A tryptophan in a loop of the target, a DUF3224 domain-containing protein from Streptomycetaceae, marks this binding site. Beside it lies a patch of aromatic and aliphatic strand residues, bordered by glycine-containing loops that offer backbone groups for hydrogen bonding. Every structure and outcome described here is computed, and none comes from a binding measurement.

Target sequence: MPECTDGSFTCKDWQESVVAGEEGGARLARATVINAFTGVITAAETACTYSISYAADGTGAFSGFERCEGTVDGREGTFVLREWGTFDTTGTVHCSLEVLPGSAGGGLAGLRGTGAYTASPGETSISYTFDGSFAAG

Starting design, a 79-residue minibinder: DSVDLAQDLMLRLVRKYMPEFYRKLRRLVRAYRRHPGDKGIREALIEHIEEIEAAMNPGPQSFILFWFASRIKYVARRQ

Co-folded model of the target and the binder:
């Protein structure tokens, strides 16, 4: 059977604070957000955290972890996505996703995979790809 | 001038992605540039920026808009 590799997520409760540097300028920040995934990954309320570096021109980079409890390929369990990406002055955000090795549990034990999303400021829902597999036995 | 650049980039992004906020933002930015010391104009600009922030999507798609909003408010408050 063909595998679904696409999905989308929505976000709520973004909270961000300055860690170091000048508000309104170049700075390090930390954020948390709750996401709802549908498609190849189904997870109703994830816990996501980002570390963010804003350059003086508003471009930047971020990385973080997102704990998911839900379903992949009909199996239920938990796993963590490692995430890293950039944003630029066009408003485009690029993010890579990877199942953090050793993080998957329950029915998802042995899950591994990679994915990505690209987002623009006008999107209320963000499309992502994820190509996952399960380690043998 | 870094604040003028931030205003111009925010106007461009708001025009494209949040167009219902664009005309008022453009008017207030122009007024602020002519009269940066005017308290009424500064307060109106900050208030409109806060309205834009409240309407932004609450996720990573809004990084750049959030940065510009913060920059513009920061400079206006220091006048």
């Amino acid at each position: 059977m063909p595998e679904c590799t696409d999905g989308s997520f929505t976000c709520k409760d973004w909270q961000e604070s300055v860690v170091a540097g000048e508000e309104g300028g170049a700075r390090l920040a930390r954020a948390t957000v709750i996401n709802a995934f549908t498609g190849v990954i189904t997870a109703a309320e994830t816990a996501c955290t980002y570390s963010i570096s804003y350059a003086a021109d508003g471009t930047g980079a971020f990385s973080g972890f997102e704990r998911c409890e839900g379903t992949v390929d009909g199996r239920e369990g938990t796993f963590v996505l490692r995430e890293w990406g950039t944003f630029d002055t066009t408003g485009t955000v690029h993010c890579s996703l990877e199942v953090l090795p050793g993080s998957a549990g329950g029915g998802l034990a042995g899950l591994r995979g990679t994915g990505a999303y690209t987002a623009s400021p006008g999107e209320t829902s963000i499309s992502y790809t994820f190509d996952g597999s399960f380690a043998a036995g | 001038d870094s604040v003028d650049l931030a205003q111009d980039l925010m106007l461009r992004l708001v025009r494209k992605y949040m167009p219902e906020f664009y005309r008022k933002l453009r008017r207030l930015v122009r007024a602020y540039r002519r009269h940066p010391g005017d308290k009424g104009i500064r307060e109106a600009l900050i208030e409109h920026i806060e309205e834009i922030e409240a309407a932004m999507n609450p996720g990573p798609q809004s990084f750049i808009l959030f940065w510009f909003a913060s920059r513009i408010k920061y400079v206006a408050r220091r006048q």

The binder meets target Trp14 with Pro60, in a loop, and Phe63, in the adjoining helix 4. All substitutions are in the binder. Each candidate is built on and compared with the reference, the best design so far, which is initially the starting design.

## Candidate 1: Asn57Ile + Pro58Ile

In the binder's loop, Asn57 hydrogen-bonds to the backbone of target Pro121 and Glu123, while Pro58 grazes target Cys11, Lys12, Trp14 and Val33. With isoleucine at both positions, predicted affinity is far lower. Ile57 rests against target Gly122, Glu123 and Thr124, and Ile58 against target Trp14. Losing the hydrogen bonds, the proline's rigidity or both could be responsible.

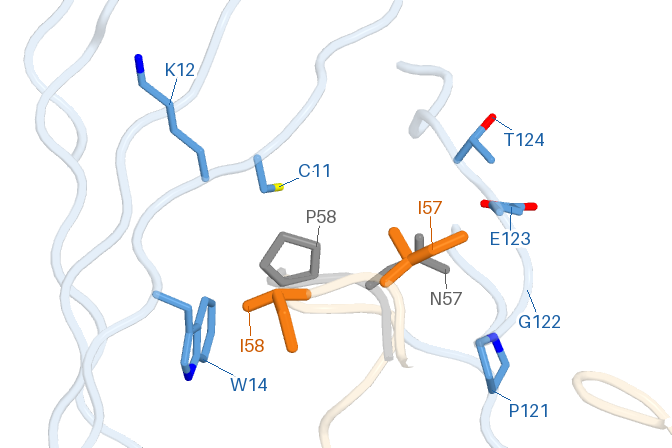
Asn57Ile + Pro58Ile, with old side chains in gray, new ones in orange, and target residues including Trp14, Pro121 and Glu123 in blue. Only one of the repeated predictions is pictured each time, with dashes for its possible hydrogen bonds; the text goes by what most predictions agree on, which may be fewer bonds.

## Candidate 2: Trp67Phe + Phe68Leu

Trp67, in helix 4, hydrogen-bonds to the backbone of target Gly25 and covers target Tyr54 and Ala56 through Gly58. Phe68 only brushes target Asp57. The calculation favors the pair, and this candidate becomes the reference. Phe67 occupies much the same patch without the hydrogen bond and reaches target Arg27. Leu68 makes no lasting contact, while binder Leu9 now meets target Thr89. Neither substitution can be credited alone.

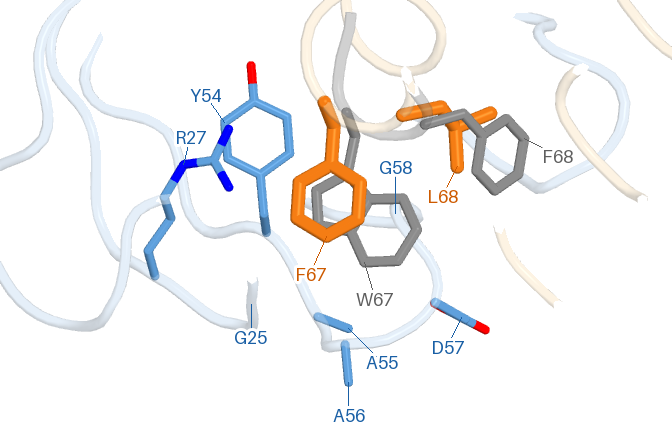
Trp67Phe + Phe68Leu beside target Gly25, Arg27, Tyr54 and Asp57.

## Candidate 3: Leu9Tyr + Pro58Leu

Leu9, in helix 1, touches target Thr89, and the loop's Pro58 lies against target Lys12. The modelled interface deteriorates sharply when both are replaced. Tyr9 finds no steady partner, Leu58 meets target Trp14, and binder Asn57 loses its hydrogen bond to target Pro121. Helix 1 also loses contact with target Thr90 and Gly122, suggesting a shift that either substitution might cause.

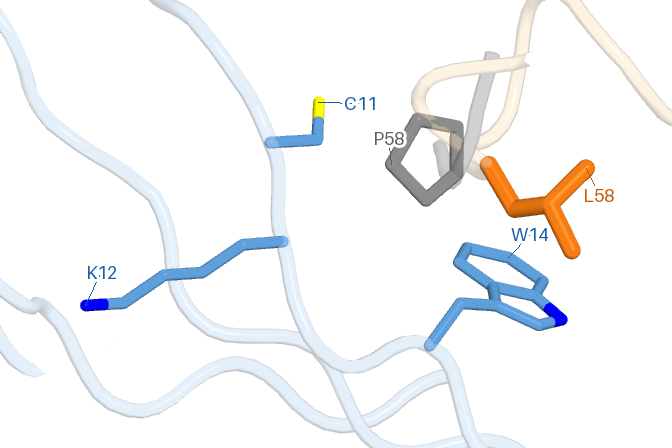
Pro58Leu near target Cys11, Lys12 and Trp14.

## Candidate 4: Gly59Glu + Arg71Asn

Gly59, in the loop, skims target Cys11 and Trp14. Arg71, in helix 4, hydrogen-bonds to the backbone of target Gly24 and Ala56. This combination is strongly disfavored by the calculation, and the binder cannot be placed reliably, so its contacts are unknown. Glutamate may crowd the loop, or asparagine may be too short to stand in for arginine.

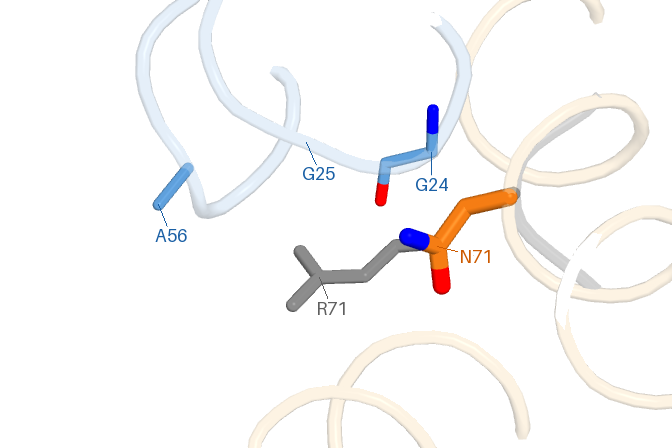
Arg71Asn, laid onto the reference pose, near target Gly24, Gly25 and Ala56.

## Candidate 5: Arg71Phe

Here Arg71 alone changes, trading its hydrogen bonds with target Gly24 and Ala56 for a nonpolar ring. The substitution is predicted to destabilize the complex greatly. Phe71 hardly reaches those residues, and binder Pro60 loses its contact with target Trp14. A purely hydrophobic side chain may be a poor match for this stretch of polar backbone.

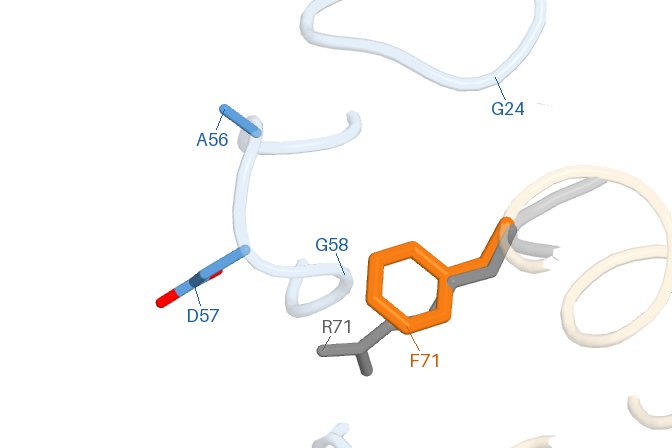
Arg71Phe near target Gly24 and Ala56, with the old binder laid onto the new pose.

## Candidate 6: Pro60Val

Pro60 nestles among target Trp14, Tyr50, Tyr117 and Ile126. Predicted affinity is much lower with valine, and no dependable binding pose emerges. Since valine is also small and nonpolar, the loss probably reflects proline's ring shape or its constraint on the loop backbone.

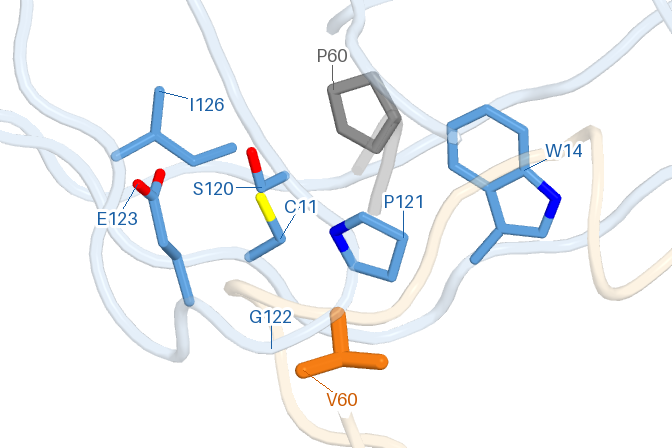
Pro60Val, laid onto the reference pose, near target Trp14, Pro121 and Ile126.

## Candidate 7: Phe66Arg

Phe66, in helix 4, leans on target Trp14. With arginine there, the modelled interface improves, and this candidate becomes the reference. Arg66 keeps the tryptophan contact, although binder Pro60 parts from target Tyr50 and binder Tyr74 from target Glu23. The contacts alone do not explain the gain. Attraction between the positive charge and the indole ring, or the generally acidic target, is plausible.

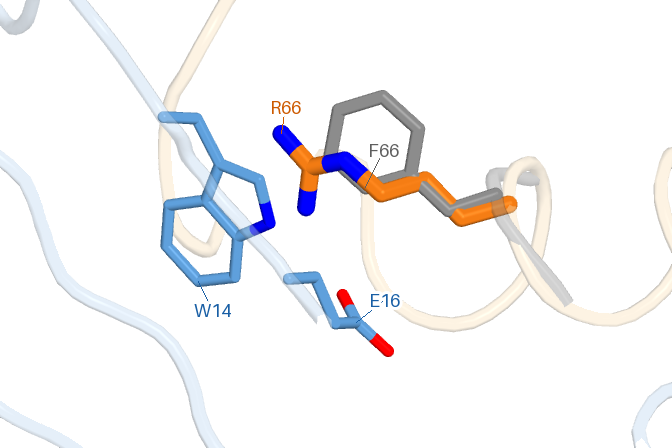
Phe66Arg beside target Trp14 and Glu16.

## Candidate 8: Phe67Trp

This substitution restores the starting residue where Phe67 covers target Gly25, Arg27, Tyr54 and Ala56 through Gly58. Predicted affinity is about the same, so the reference keeps phenylalanine. Trp67 regains the backbone hydrogen bond to target Gly25 but gives up target Arg27, and either ring appears to serve. This hints that Phe68Leu contributes to the gain in candidate 2, though that comparison lacks Arg66.

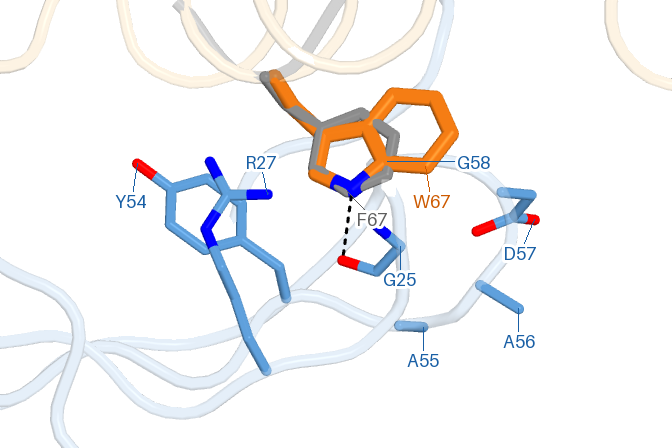
Phe67Trp among target Gly25, Arg27, Tyr54 and Ala56.

## Candidate 9: Tyr74Thr

Tyr74 lies farther along helix 4, against target Gly24. The calculation has no clear preference between it and threonine, and the reference stands. Thr74 makes only glancing contact with target Glu23 and Gly24, while binder Ser70 rearranges its hydrogen bonds to that loop. The ring seems dispensable at this edge.

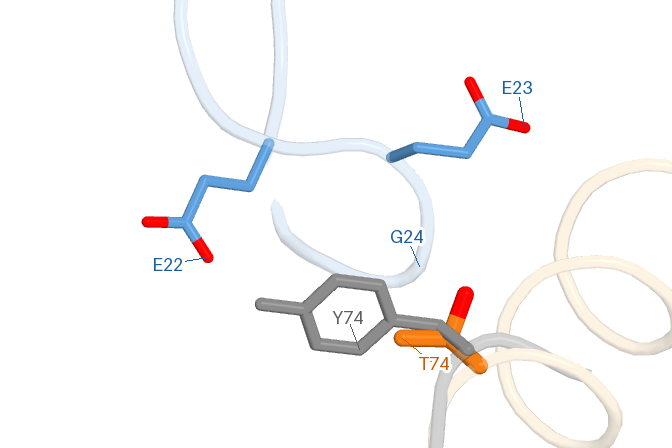
Tyr74Thr next to target Glu22, Glu23 and Gly24.

## Candidate 10: Leu9Gln

Leu9 rests on target Thr89. Glutamine leaves predicted affinity essentially unchanged and is not carried forward. Gln9 hydrogen-bonds to that threonine's backbone, and binder Phe63 loses touch with target Val93. A polar contact can apparently replace a nonpolar one here.

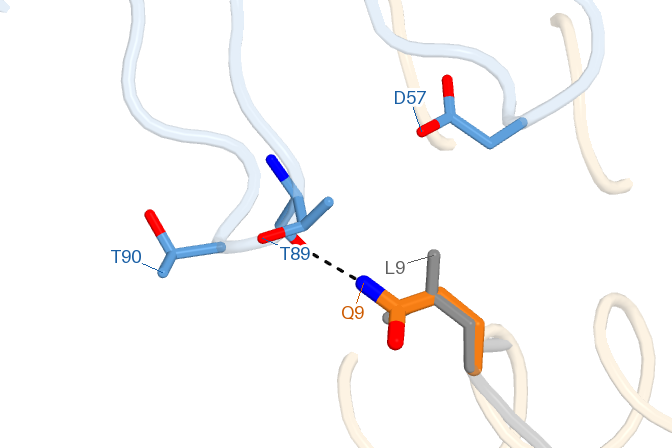
Leu9Gln near target Asp57, Thr89 and Thr90.

## Candidate 11: Leu13Gln

Leu13, in helix 1, sits just within reach of target Thr89, Thr90 and Gly91. The modelled interface is comparable with glutamine, so leucine stays. Gln13 hydrogen-bonds to the backbone of target Thr89 and Thr90, and contacts along helix 4 shift. The new bonds may merely repay the cost of taking polar groups out of water.

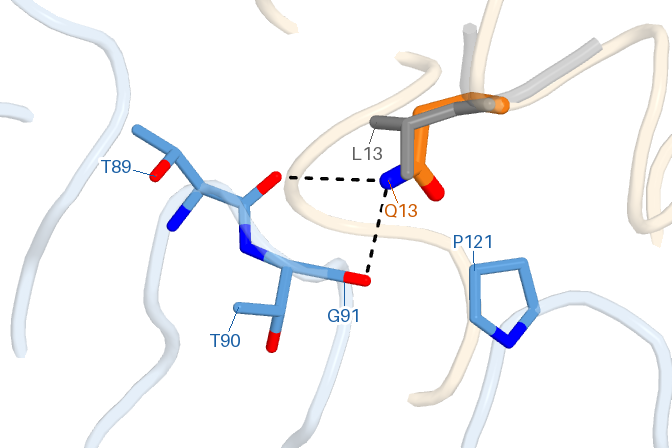
Leu13Gln near target Thr89, Thr90, Gly91 and Pro121.

## Candidate 12: Arg71Tyr

In the current reference, Arg71 lies against target Gly24 and hydrogen-bonds to its backbone. Tyrosine is predicted to leave the complex about as stable, and arginine is retained. Tyr71 keeps the contact without the hydrogen bond, so that bond appears unnecessary. Its hydroxyl may suit these polar surroundings better than phenylalanine's bare ring, although Arg66, absent from candidate 5, could also account for the difference.

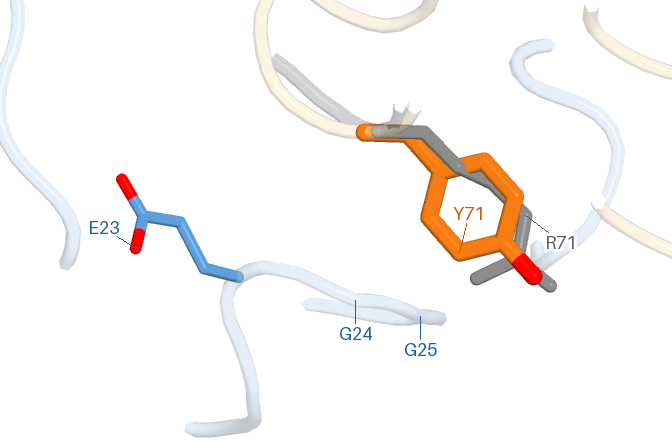
Arg71Tyr beside target Glu23, Gly24 and Gly25.

## Candidate 13: Gln61Ile

Gln61, in the loop, touches target Pro121 and Ile126 and hydrogen-bonds to the backbone of target Glu123. Isoleucine is disfavored by the calculation. It extends to target Ala119 and Ser120 but cannot form the hydrogen bond. Binder Asn57 also loses its bond to target Pro121, and binder Pro60 its contact with target Tyr117. The glutamine amide probably helps seat the whole loop in a way that added packing cannot.

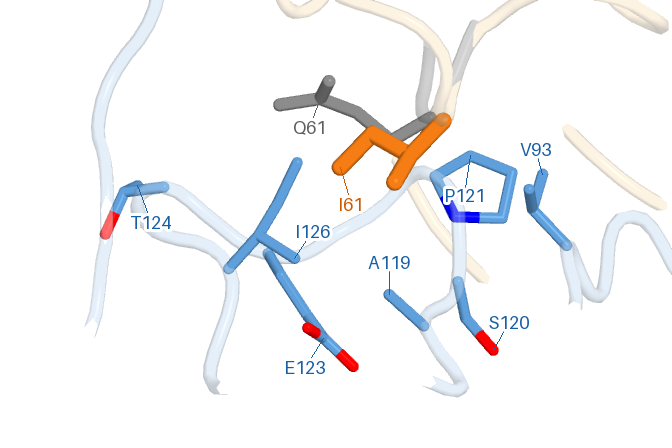
Gln61Ile among target Ala119, Pro121, Glu123 and Ile126.

## Candidate 14: Asp4Asn + Ile64Ala

Asp4, in helix 1, has no regular partner on the target, while Ile64, in helix 4, touches target Gly58 and Thr89. Predicted affinity holds roughly level, and neither substitution is kept. Asn4 is likewise unengaged, Ala64 only grazes target Asp88, Thr89 and Gly91, and binder Phe63 picks up target Tyr54. Bulk at position 64 seems optional, at least in this pairing.

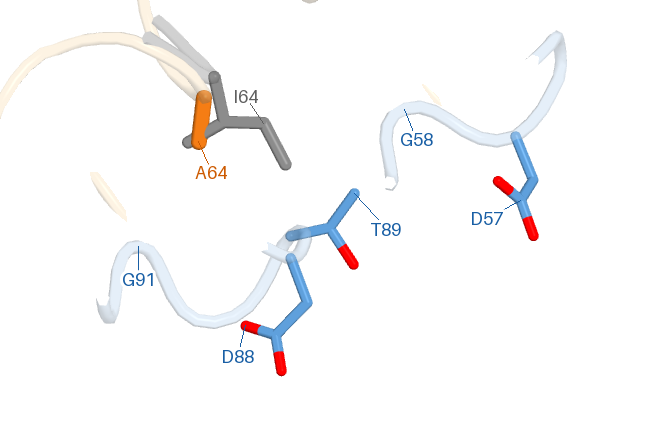
Ile64Ala near target Gly58, Asp88, Thr89 and Gly91.

## Candidate 15: Leu13Ile + Phe63Tyr

Leu13 lightly touches the target around Thr90, while Phe63 sits among target Trp14, Ile52, Phe62, Phe87 and Val93. The calculation neither favors nor disfavors the pair, leaving the reference in place. Ile13 meets target Thr90 and Pro121. Tyr63 keeps most of the old ring's neighbors, exchanging target Val93 for Tyr54. The patch seems to accept a hydroxyl, unless the substitutions offset each other.

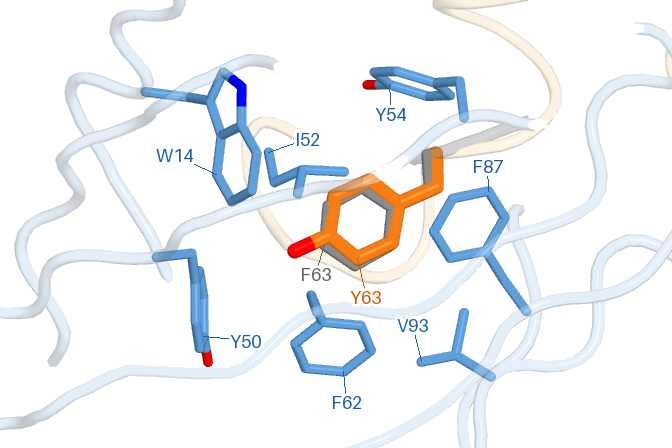
Phe63Tyr among target Trp14, Ile52, Tyr54, Phe62 and Phe87.

## Candidate 16: Pro60Asp

Pro60 now lies against target Trp14, Tyr117 and Ile126. With aspartate, the modelled interface deteriorates severely. Asp60 hydrogen-bonds to the backbone of target Gly122 but makes none of proline's nonpolar contacts. As with valine, loss of the ring is a likely cause, here perhaps compounded by a charge at a hydrophobic surface.

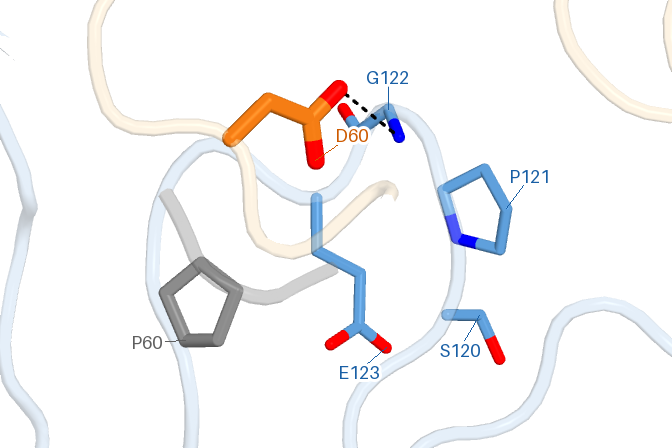
Pro60Asp near target Ser120 through Glu123, with the old binder laid onto the new pose.

## The resulting design

Candidate 7 is the best overall, carrying Phe66Arg + Trp67Phe + Phe68Leu. The calculation strongly favors it over the starting design and models its interface with confidence.

Final sequence: DSVDLAQDLMLRLVRKYMPEFYRKLRRLVRAYRRHPGDKGIREALIEHIEEIEAAMNPGPQSFILRFLASRIKYVARRQ

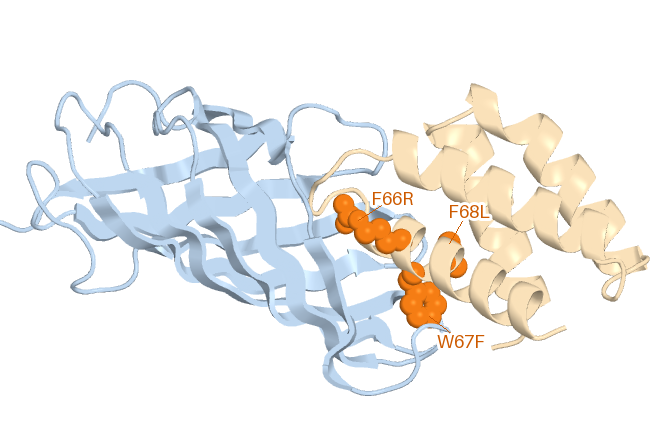
The whole final complex, with the target in pale blue, the binder in pale orange, and the side chains from Phe66Arg + Trp67Phe + Phe68Leu as orange spheres.

## What the target wants

The predictions favor an interface carried by the binder's loop at positions 57 to 61 and by helix 4. In the loop, they favor proline at 60 against target Trp14, Tyr117 and Ile126, and glutamine at 61 bonded to the backbone of target Glu123. They also support keeping Asn57, Pro58 and Gly59, though these are changed only in pairs.

On helix 4, the best-ranked models place an aromatic ring at 63 on the hydrophobic strand patch, phenylalanine or tryptophan at 67 over target Tyr54, and arginine at 66 beside target Trp14. They carry leucine at 68 and accept arginine or tyrosine at 71. Binder positions 9, 13, 64 and 74 appear more tolerant, and extra hydrogen bonds from helix 1 bring no predicted gain.

The calculation argues against valine or aspartate at 60, phenylalanine at 71, and trading the loop's backbone-binding amides for hydrophobic bulk.